Q: The target is chloroplastic 50S ribosomal protein L9 from Dictyosteliales.

Target sequence: MISSFCLKNNKSSLSLVTSTLRQTESKSYYATEKKKVSVILSEDIPKVGQKGEELEVSKGFARNFFFMKGLAVHATHENRKLYEEFSKKIDYSSRIAEKNNAKAIKSLKKDPKITVMRRSTASGVPVETITPENISYSLKRRRGVIIDSANIIFPDQINTFGDHNIKVVFGPVEIEAVVQFGML

Starting nanobody, numbered sequentially along the chain: QVQLVESGGGSVQAGGSLRLSCAASGVISSNTIMGWFRQAPGKQREFVAAIFAGSGRTYYADSVKGRFTITRDNAKNTMYLQMDSLKPEDTAVYYCNAQTLGSGYGFEEYWGQGTQVTVSS

Computed backbone of the complex, before any changes:
């Protein structure tokens, strides 16, 4: 997420990047200060980003590494304008997909239980079977994560109430999850 | 979620060597930068060395350049800091750090708990 901290054209206004934390000051800064800053890459960095790309990095790495080694500049209005021609050429499409996958993996690892609810018949059987599309839709609506239903693998049909183990696949990464199928 | 666990700290005489390890217990993506920071008593935490997980490109603080070497073993998901020609001023708590860089990847940062390195005269 890009920081809501808007950097002005005055580079000195980035004192938060240079702030040094003492033990007592650490607690104060934790309550009032963002731990990340926006920077613009001044050169291509393989697997990370392209010249002109804005990234969020930690204040420690920004001050002591990115700026000191000349790998990035502050994301000020002036620097955004200077890098505008490089910024226009950046293709984010594959990185948007990677971001969606990373967000989904994080969400599923934090909470692997996915609740869906359906009505039952008179005999206590669900009126419909749960599909991978139902799970994809629920995750998008409830958690804001985007997962293609083709990547949601049901080892067995989900046609009874109760807990059902499933897998969600992101290339070589597999995440185990549980569909908790409940009665309305 | 990534958890970082440091090991390899200890006491050594000046001129000696130590190798620090930082084992990661989660997925380290190619857009991750890993590194070492250190904090001596009464001083601010300072950058020591960094490595980009994807490219393997490394960077060092001037105070350790030529003496310290950072490496990463992708198969073991572990980063190392080989510290040679140690000086008393290298005495500090060494912290492993990892961060996924923002923009399309989302920013996340993780720290280890630190390991003590003490260099005697």
């Amino acid at each position: 997420m890009i920081s809501s901290f808007c950097l002005k054209n005055n580079k000195s206004s980035l004192s938060l990047v240079t702030s040094t934390l003492r033990q007592t000051e650490s607690k104060s800064y934790y309550a009032t200060e963002k731990k990340k800053v926006s920077v613009i890459l001044s050169e291509d960095i393989p697997k990370v980003g392209q010249k002109g790309e804005e990234l969020e990095v930690s204040k420690g790495f920004a001050r002591n590494f990115f700026f000191m080694k000349g790998l990035a500049v502050h994301a000020t209005h002036e620097n955004r304008k200077l890098y505008e021609e490089f910024s226009k050429k950046i293709d984010y499409s594959s990185r948007i997909a990677e971001k969606n996958n990373a967000k989904a993996i994080k969400s599923l690892k934090k909470d692997p239980k996915i609740t869906v609810m359906r009505r039952s018949t008179a005999s206590g059987v669900p009126v419909e079977t749960i599909t991978p599309e139902n799970i994809s839709y629920s995750l998008k609506r409830r958690r804001g994560v985007i997962i293609d239903s083709a990547n949601i693998i049901f080892p067995d049909q989900i046609n009874t109430f109760g807990d059902h183990n499933i897998k969600v696949v992101f290339g070589p990464v597999e995440i185990e999850a549980v569909v908790q199928f409940g009665m309305l | 979620q990534v958890q970082l666990v440091e090991s390899g700290g200890g006491s050594v005489q000046a001129g000696g060597s130590l190798r620090l390890s930082c084992a990661a217990s989660g997925v380290i993506s190619s857009n991750t930068i890993m590194g070492w920071f250190r904090q001596a008593p009464g001083k601010q935490r300072e950058f020591v060395a960094a490595i980009f997980a994807g490219s393997g490109r490394t960077y060092y603080a001037d105070s350790v350049k030529g003496r310290f070497t950072i490496t990463r073993d992708n198969a073991k998901n572990t980063m190392y800091l080989q510290m040679d020609s140690l000086k008393p001023e290298d005495t500090a708590v060494y912290y492993c750090n990892a961060q996924t860089l923002g923009s399309g990847y989302g920013f996340e940062e993780y720290w280890g708990q630190g390991t003590q390195v003490t260099v005697s005269s």

A: Every structure and outcome here is computed, so better and worse reflect a prediction rather than a measurement.

Q: What does S30Y do in the binder's CDR1?

A: Predicted affinity decreases. Neither the start nor this candidate settles into a reliable pose, so contacts cannot explain the drop.

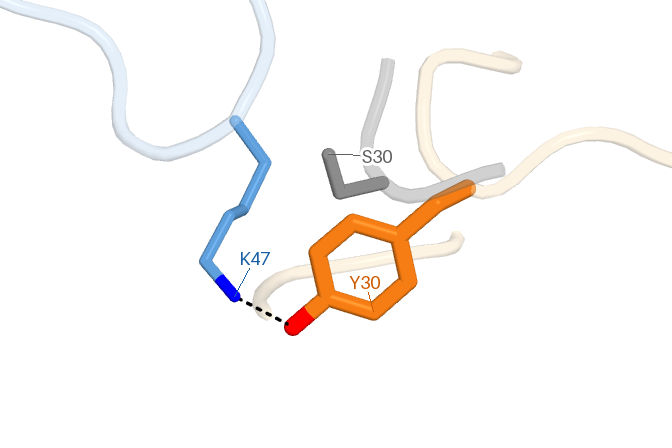
S30Y near target Lys47, with the old side chain gray, the new one orange and target residues blue. Throughout, dashed lines are the polar contacts of just the one model drawn; only those that persist from model to model count as bonds in the text.

Q: And S55Y in CDR2 with Q99R in CDR3?

A: The pair scores below the starting sequence. Both side chains grow, but placement remains uncertain, and their effects cannot be separated.

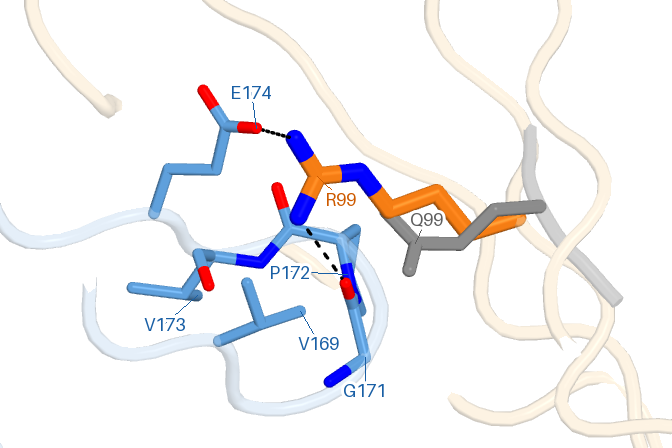
Q99R with target Val169 and Gly171 through Glu174, the old binder overlaid on the new pose.

Q: What about S30D?

A: Predicted affinity increases sharply, and this becomes the parent sequence. The binder now has a well-defined pose, with Asp30 against Lys47 in a target loop. A negative side chain plausibly suits that lysine better than neutral serine or tyrosine, though the modelled contact is packing rather than a salt bridge.

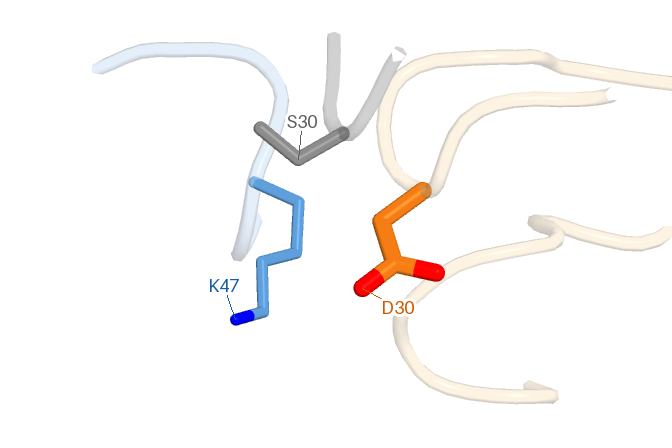
S30D beside target Lys47.

Q: How does Q99L fare?

A: It is expected to be a much weaker binder. The binder's Gln99 rests against Phe61 on a target helix, and with leucine the pose becomes unreliable. Leucine might seem a natural partner for an aromatic ring, but glutamine's shape or polar amide apparently matters here.

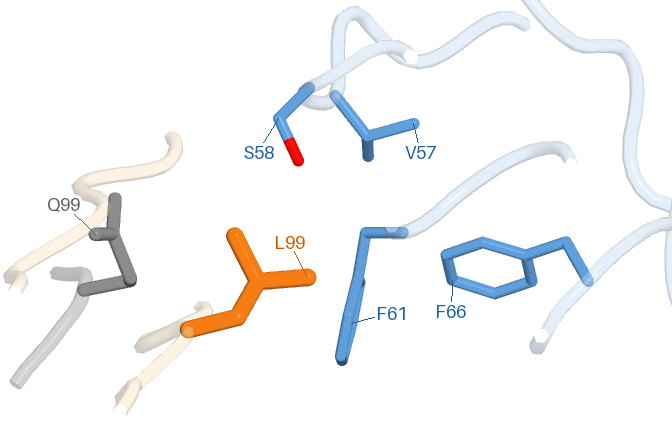
Q99L among target Val57, Ser58, Phe61 and Phe66.

Q: What happens with L101I and Y105L, both in CDR3?

A: The modelled interface deteriorates greatly. Ile101 extends leucine's contact with target Val48 to Leu55, Val57 and Phe66. However, Leu105 only meets Lys99, giving up tyrosine's packing on Tyr92 and Arg95 and its backbone hydrogen bond with Glu56. The pose shifts, and binder Phe107 loses its bond to target Lys36. The added hydrophobic contact evidently does not compensate, though neither substitution is isolated.

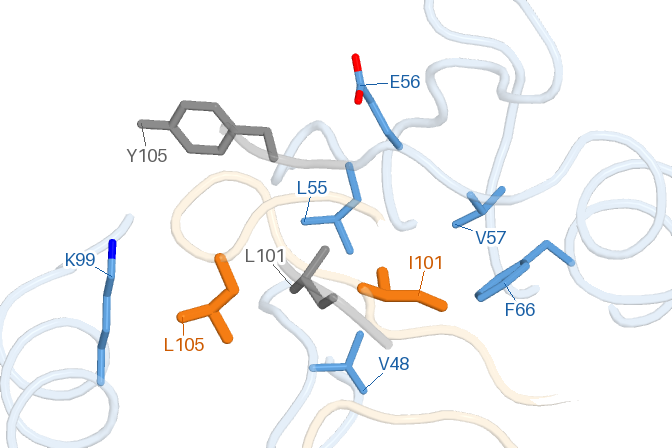
L101I and Y105L with target Val48, Leu55, Glu56, Val57, Phe66 and Lys99, the old binder overlaid on the new pose.

Q: And G106T, in the same loop?

A: It is favored by the calculation and joins the parent sequence. Glycine only grazes target Glu56, whereas threonine packs against Lys36 and Glu56 and hydrogen-bonds to the latter. Its hydroxyl suits these polar strand residues, and its branched shape may also steady an extended backbone.

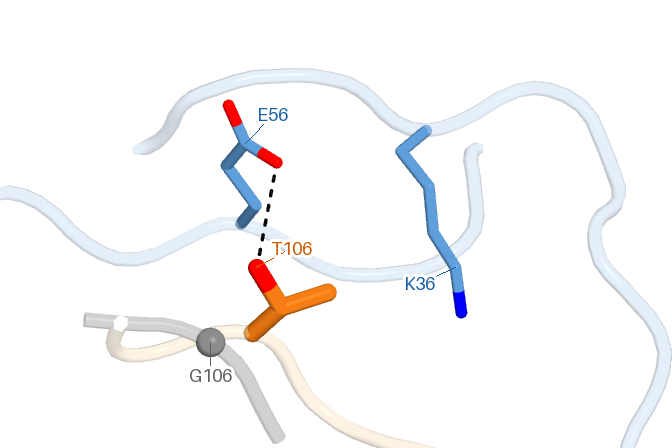
G106T beside target Lys36 and Glu56.

Q: What does Y110L do?

A: Predicted affinity is essentially unchanged, so the parent sequence stays. Tyr110, at the end of CDR3, touches target Ala31, while leucine finds no lasting partner. That contact seems dispensable.

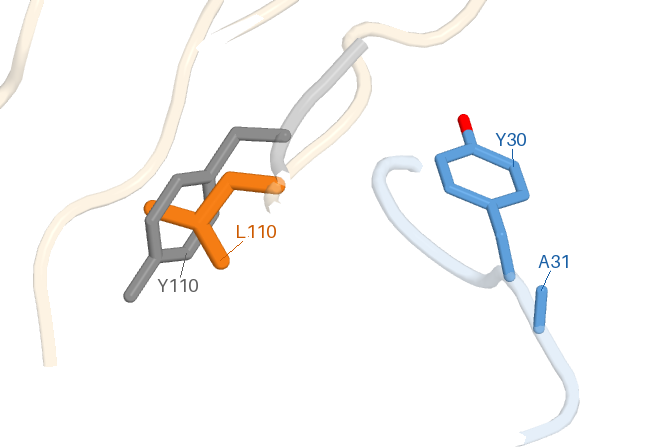
Y110L near target Tyr30 and Ala31.

Q: What if D30S is combined with Q99L?

A: The candidate scores far below the parent sequence. The contacts with target Lys47 and Phe61 go, along with any dependable pose. This fits the earlier results at both positions, and Thr106 does not rescue it.

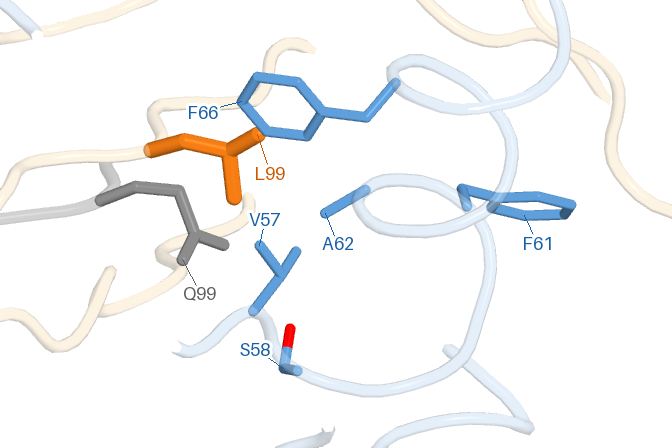
Q99L among target Val57, Ser58, Phe61, Ala62 and Phe66.

Q: How about S103Q in CDR3?

A: It scores about level and is not kept. Serine brushes target Glu98, while the longer glutamine packs on Glu98 and Ala102, and binder Ile33 picks up Phe65. These extra contacts bring no clear predicted benefit.

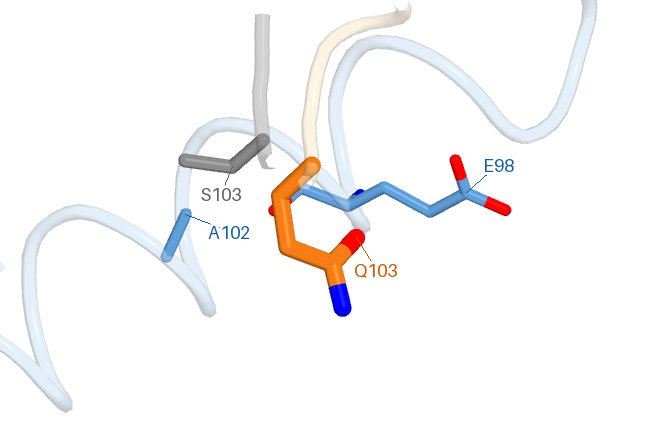
S103Q beside target Glu98 and Ala102.

Q: And F107I?

A: Predicted affinity decreases steeply. Binder Phe107 lies against target Val48, Leu55, Val57 and Phe66, while its backbone hydrogen-bonds to Lys36 and Glu56. Isoleucine touches only Lys36, Glu56 and Val57. The pose moves, and the backbone bonds from both positions 105 and 107 disappear. The ring probably fills a hydrophobic patch and thereby holds CDR3 along the target strand.

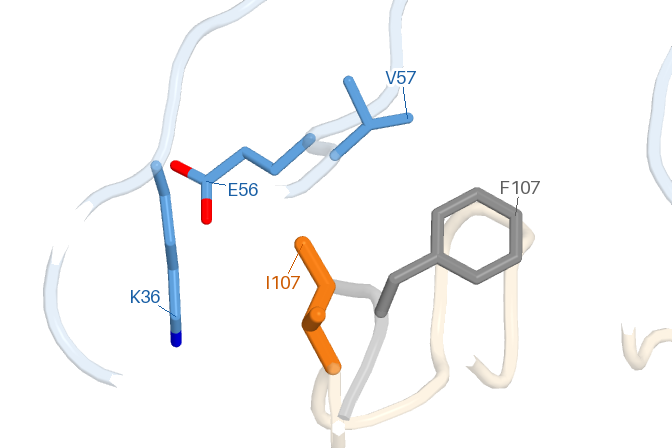
F107I with target Lys36, Glu56 and Val57, the old binder overlaid on the new pose.

Q: What does I33V do in CDR1?

A: The calculation strongly disfavors it. Isoleucine contacts the target's Phe61 and Phe66, while valine contacts Phe61 and Phe65. Being a carbon shorter, valine likely fills this aromatic cluster less well.

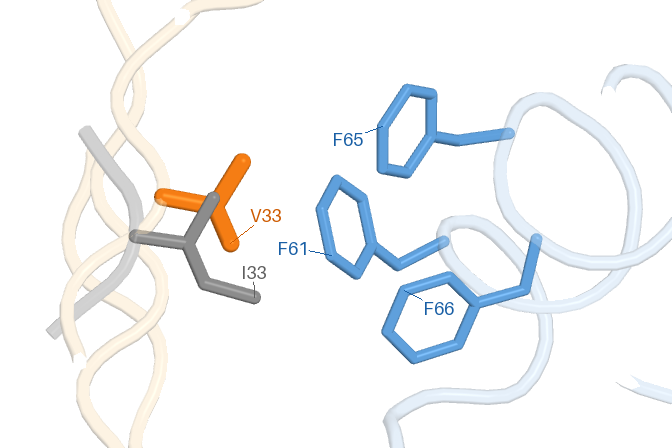
I33V against target Phe61, Phe65 and Phe66.

Q: What about F52D in CDR2 with Y105N?

A: Expect a far weaker binder. Phe52 covers target Ile45, Val48, Phe65 and Leu71, but aspartate merely skims Ile45 and Pro46, and the pose shifts. Asn105 keeps the Leu55 contact and Glu56 backbone bond, adding hydrogen bonds to Glu53, Arg95 and the Glu54 backbone. Replacing a ring with a charge at a greasy surface is the likelier cost, though the pair cannot prove it.

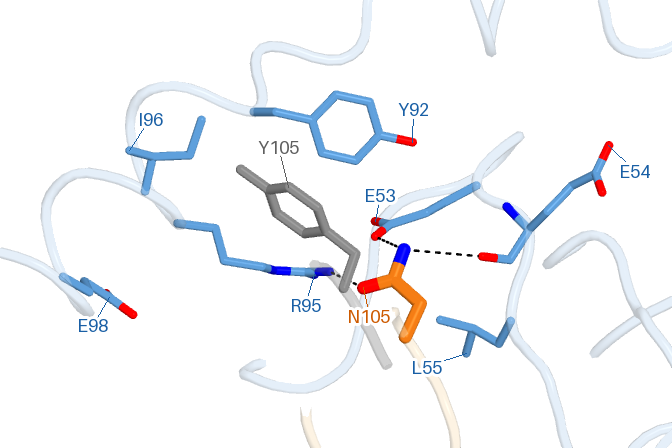
Y105N among target Glu53, Glu54, Leu55, Tyr92, Arg95, Ile96 and Glu98.

Q: And S55G with E109D?

A: The modelled interface deteriorates markedly. In CDR2, glycine gives up serine's contact with target Pro46. In CDR3, the shorter aspartate loses glutamate's hydrogen bond to Ser58 and sits near the target's like-charged Glu33. Binder Ile33 also trades Phe66 for Phe65, and Phe52 leaves Leu71. Either substitution could be responsible.

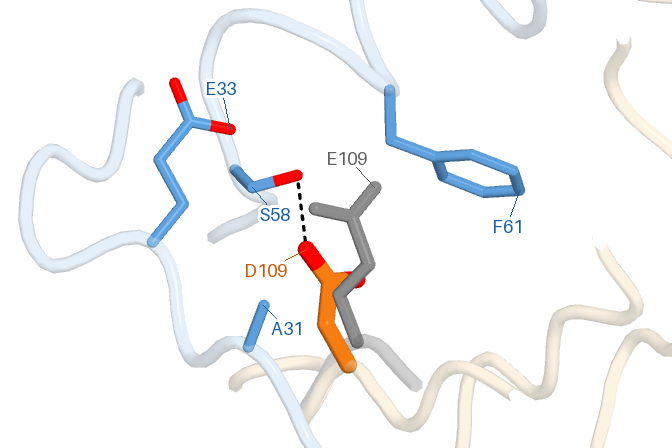
E109D near target Ala31, Glu33, Ser58 and Phe61.

Q: How does Q99L do alongside E108Y?

A: It scores far below the parent sequence. No trustworthy pose remains, as with every Leu99 candidate so far. Binder Glu108 only grazes target Lys36, and since Q99L is damaging alone, this says little about tyrosine.

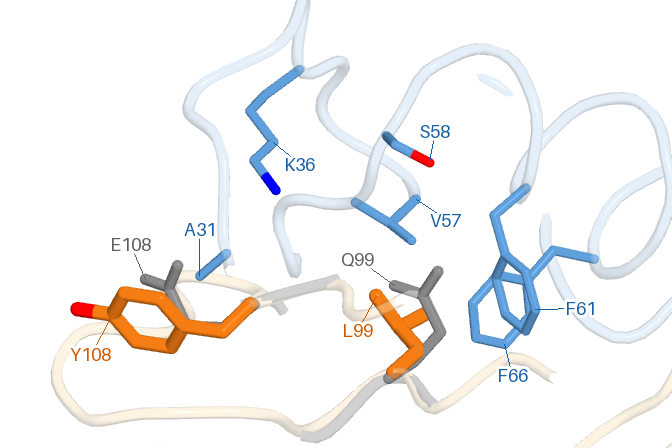
Q99L and E108Y with target Ala31, Lys36, Val57, Ser58, Phe61 and Phe66, the variant overlaid on the earlier pose.

Q: What about Y105K with E109L?

A: Predicted affinity decreases heavily, and placement is again uncertain. In the parent sequence, Tyr105 packs on target Leu55 and Arg95, and Glu109 bonds to Ser58. Leucine's side chain cannot make that bond, but lysine's share of the loss is unknown.

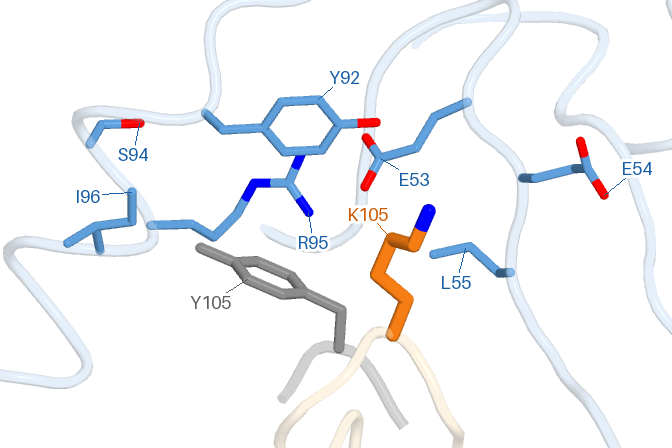
Y105K near target Glu53, Glu54, Leu55, Tyr92, Ser94, Arg95 and Ile96.

Q: And Y105E with F107Y?

A: This pair is strongly disfavored by the calculation. In a shifted pose, Glu105 forms a salt bridge with target Lys99, Tyr107 packs only on Lys36 and Val57, and both lose their backbone bonds to the target. Tyrosine's hydroxyl may fit the hydrophobic patch poorly, or Glu105 may draw the loop away.

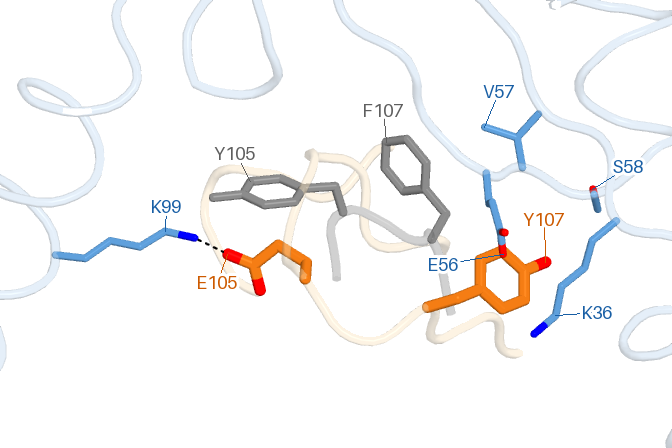
F107Y and Y105E with target Lys36, Glu56, Val57, Ser58 and Lys99, the old binder overlaid on the new pose.

Q: What do T32S and Y105R do?

A: The candidate is expected to be a stronger binder, and both substitutions enter the parent sequence. Position 32 in CDR1 has no stable target contact before or after. Arg105 preserves the packing on Leu55 and Arg95 and the Glu56 backbone bond, and adds a salt bridge with Glu53 and a hydrogen bond to the Val48 backbone. These plausibly outweigh repulsion from target Arg95, although a contribution from Ser32 cannot be excluded.

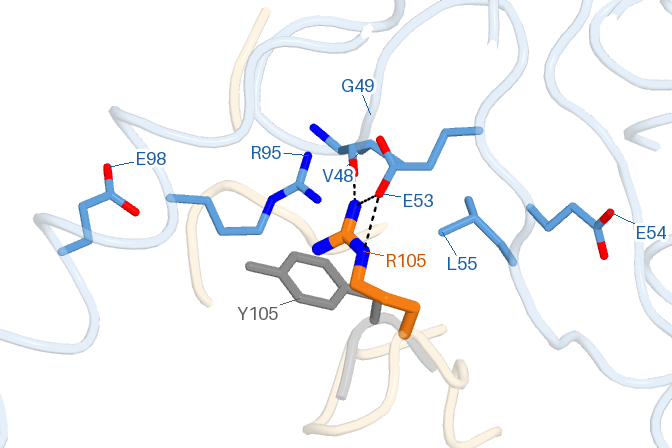
Y105R among target Val48, Gly49, Glu53, Glu54, Leu55, Arg95 and Glu98.

Q: And I33V with R105Y?

A: Predicted affinity decreases. As the pose shifts, Val33 retains target Phe61 but loses Phe65 and Phe66, and Tyr105 keeps only Arg95. Because I33V is harmful alone, this does not establish arginine's own value.

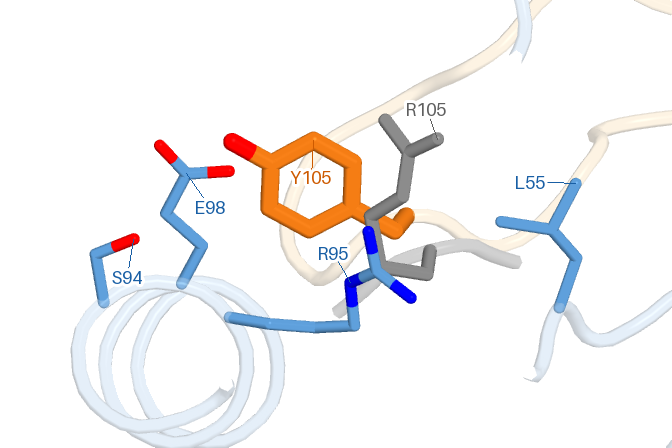
R105Y with target Leu55, Ser94, Arg95 and Glu98, the old binder overlaid on the new pose.

Q: Which design comes out best?

A: The one carrying S30D, T32S, Y105R and G106T, which scores far above the start and has a confidently modelled interface.

Its sequence: QVQLVESGGGSVQAGGSLRLSCAASGVISDNSIMGWFRQAPGKQREFVAAIFAGSGRTYYADSVKGRFTITRDNAKNTMYLQMDSLKPEDTAVYYCNAQTLGSGRTFEEYWGQGTQVTVSS

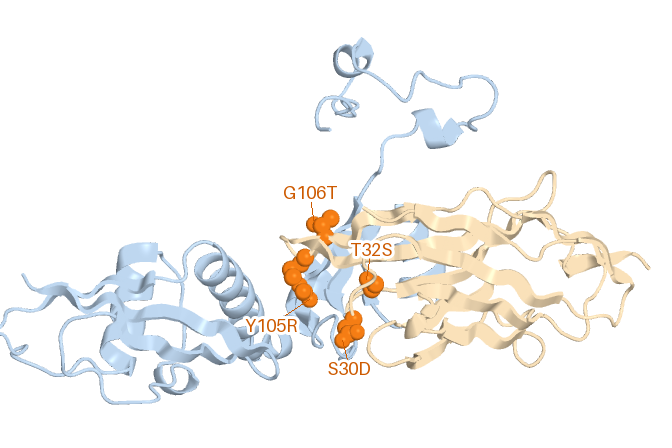
The final complex, target pale blue and binder pale orange, with side chains that differ from the start as orange spheres.

Q: What does this target want from a binder?

A: The predictions favor close hydrophobic packing: binder Ile33 against target Phe61, Phe65 and Phe66, Phe107 against Val48, Val57 and Phe66, and probably Phe52 over Ile45, Val48, Phe65 and Leu71. Binder Phe37, Phe47 and Tyr59 also cover the target's aromatic helix, though they are untested.

They also favor CDR3 backbone bonds to target Glu56 and Lys36, with a small hydroxyl-bearing residue like Thr106 between the bonding positions. Nearby, the calculation prefers acidic Asp30 by target Lys47 and Gln99 by Phe61. Evidence for long, basic Arg105 reaching Glu53 and acidic Glu109 reaching Ser58 comes only from paired substitutions.

On these predictions, avoid shrinking Ile33 or Phe107, putting leucine at 99, or placing a charge at 52. Positions 103 and 110 appear tolerant, and new contacts seem to offer little if CDR3 loses its pairing with the target strand.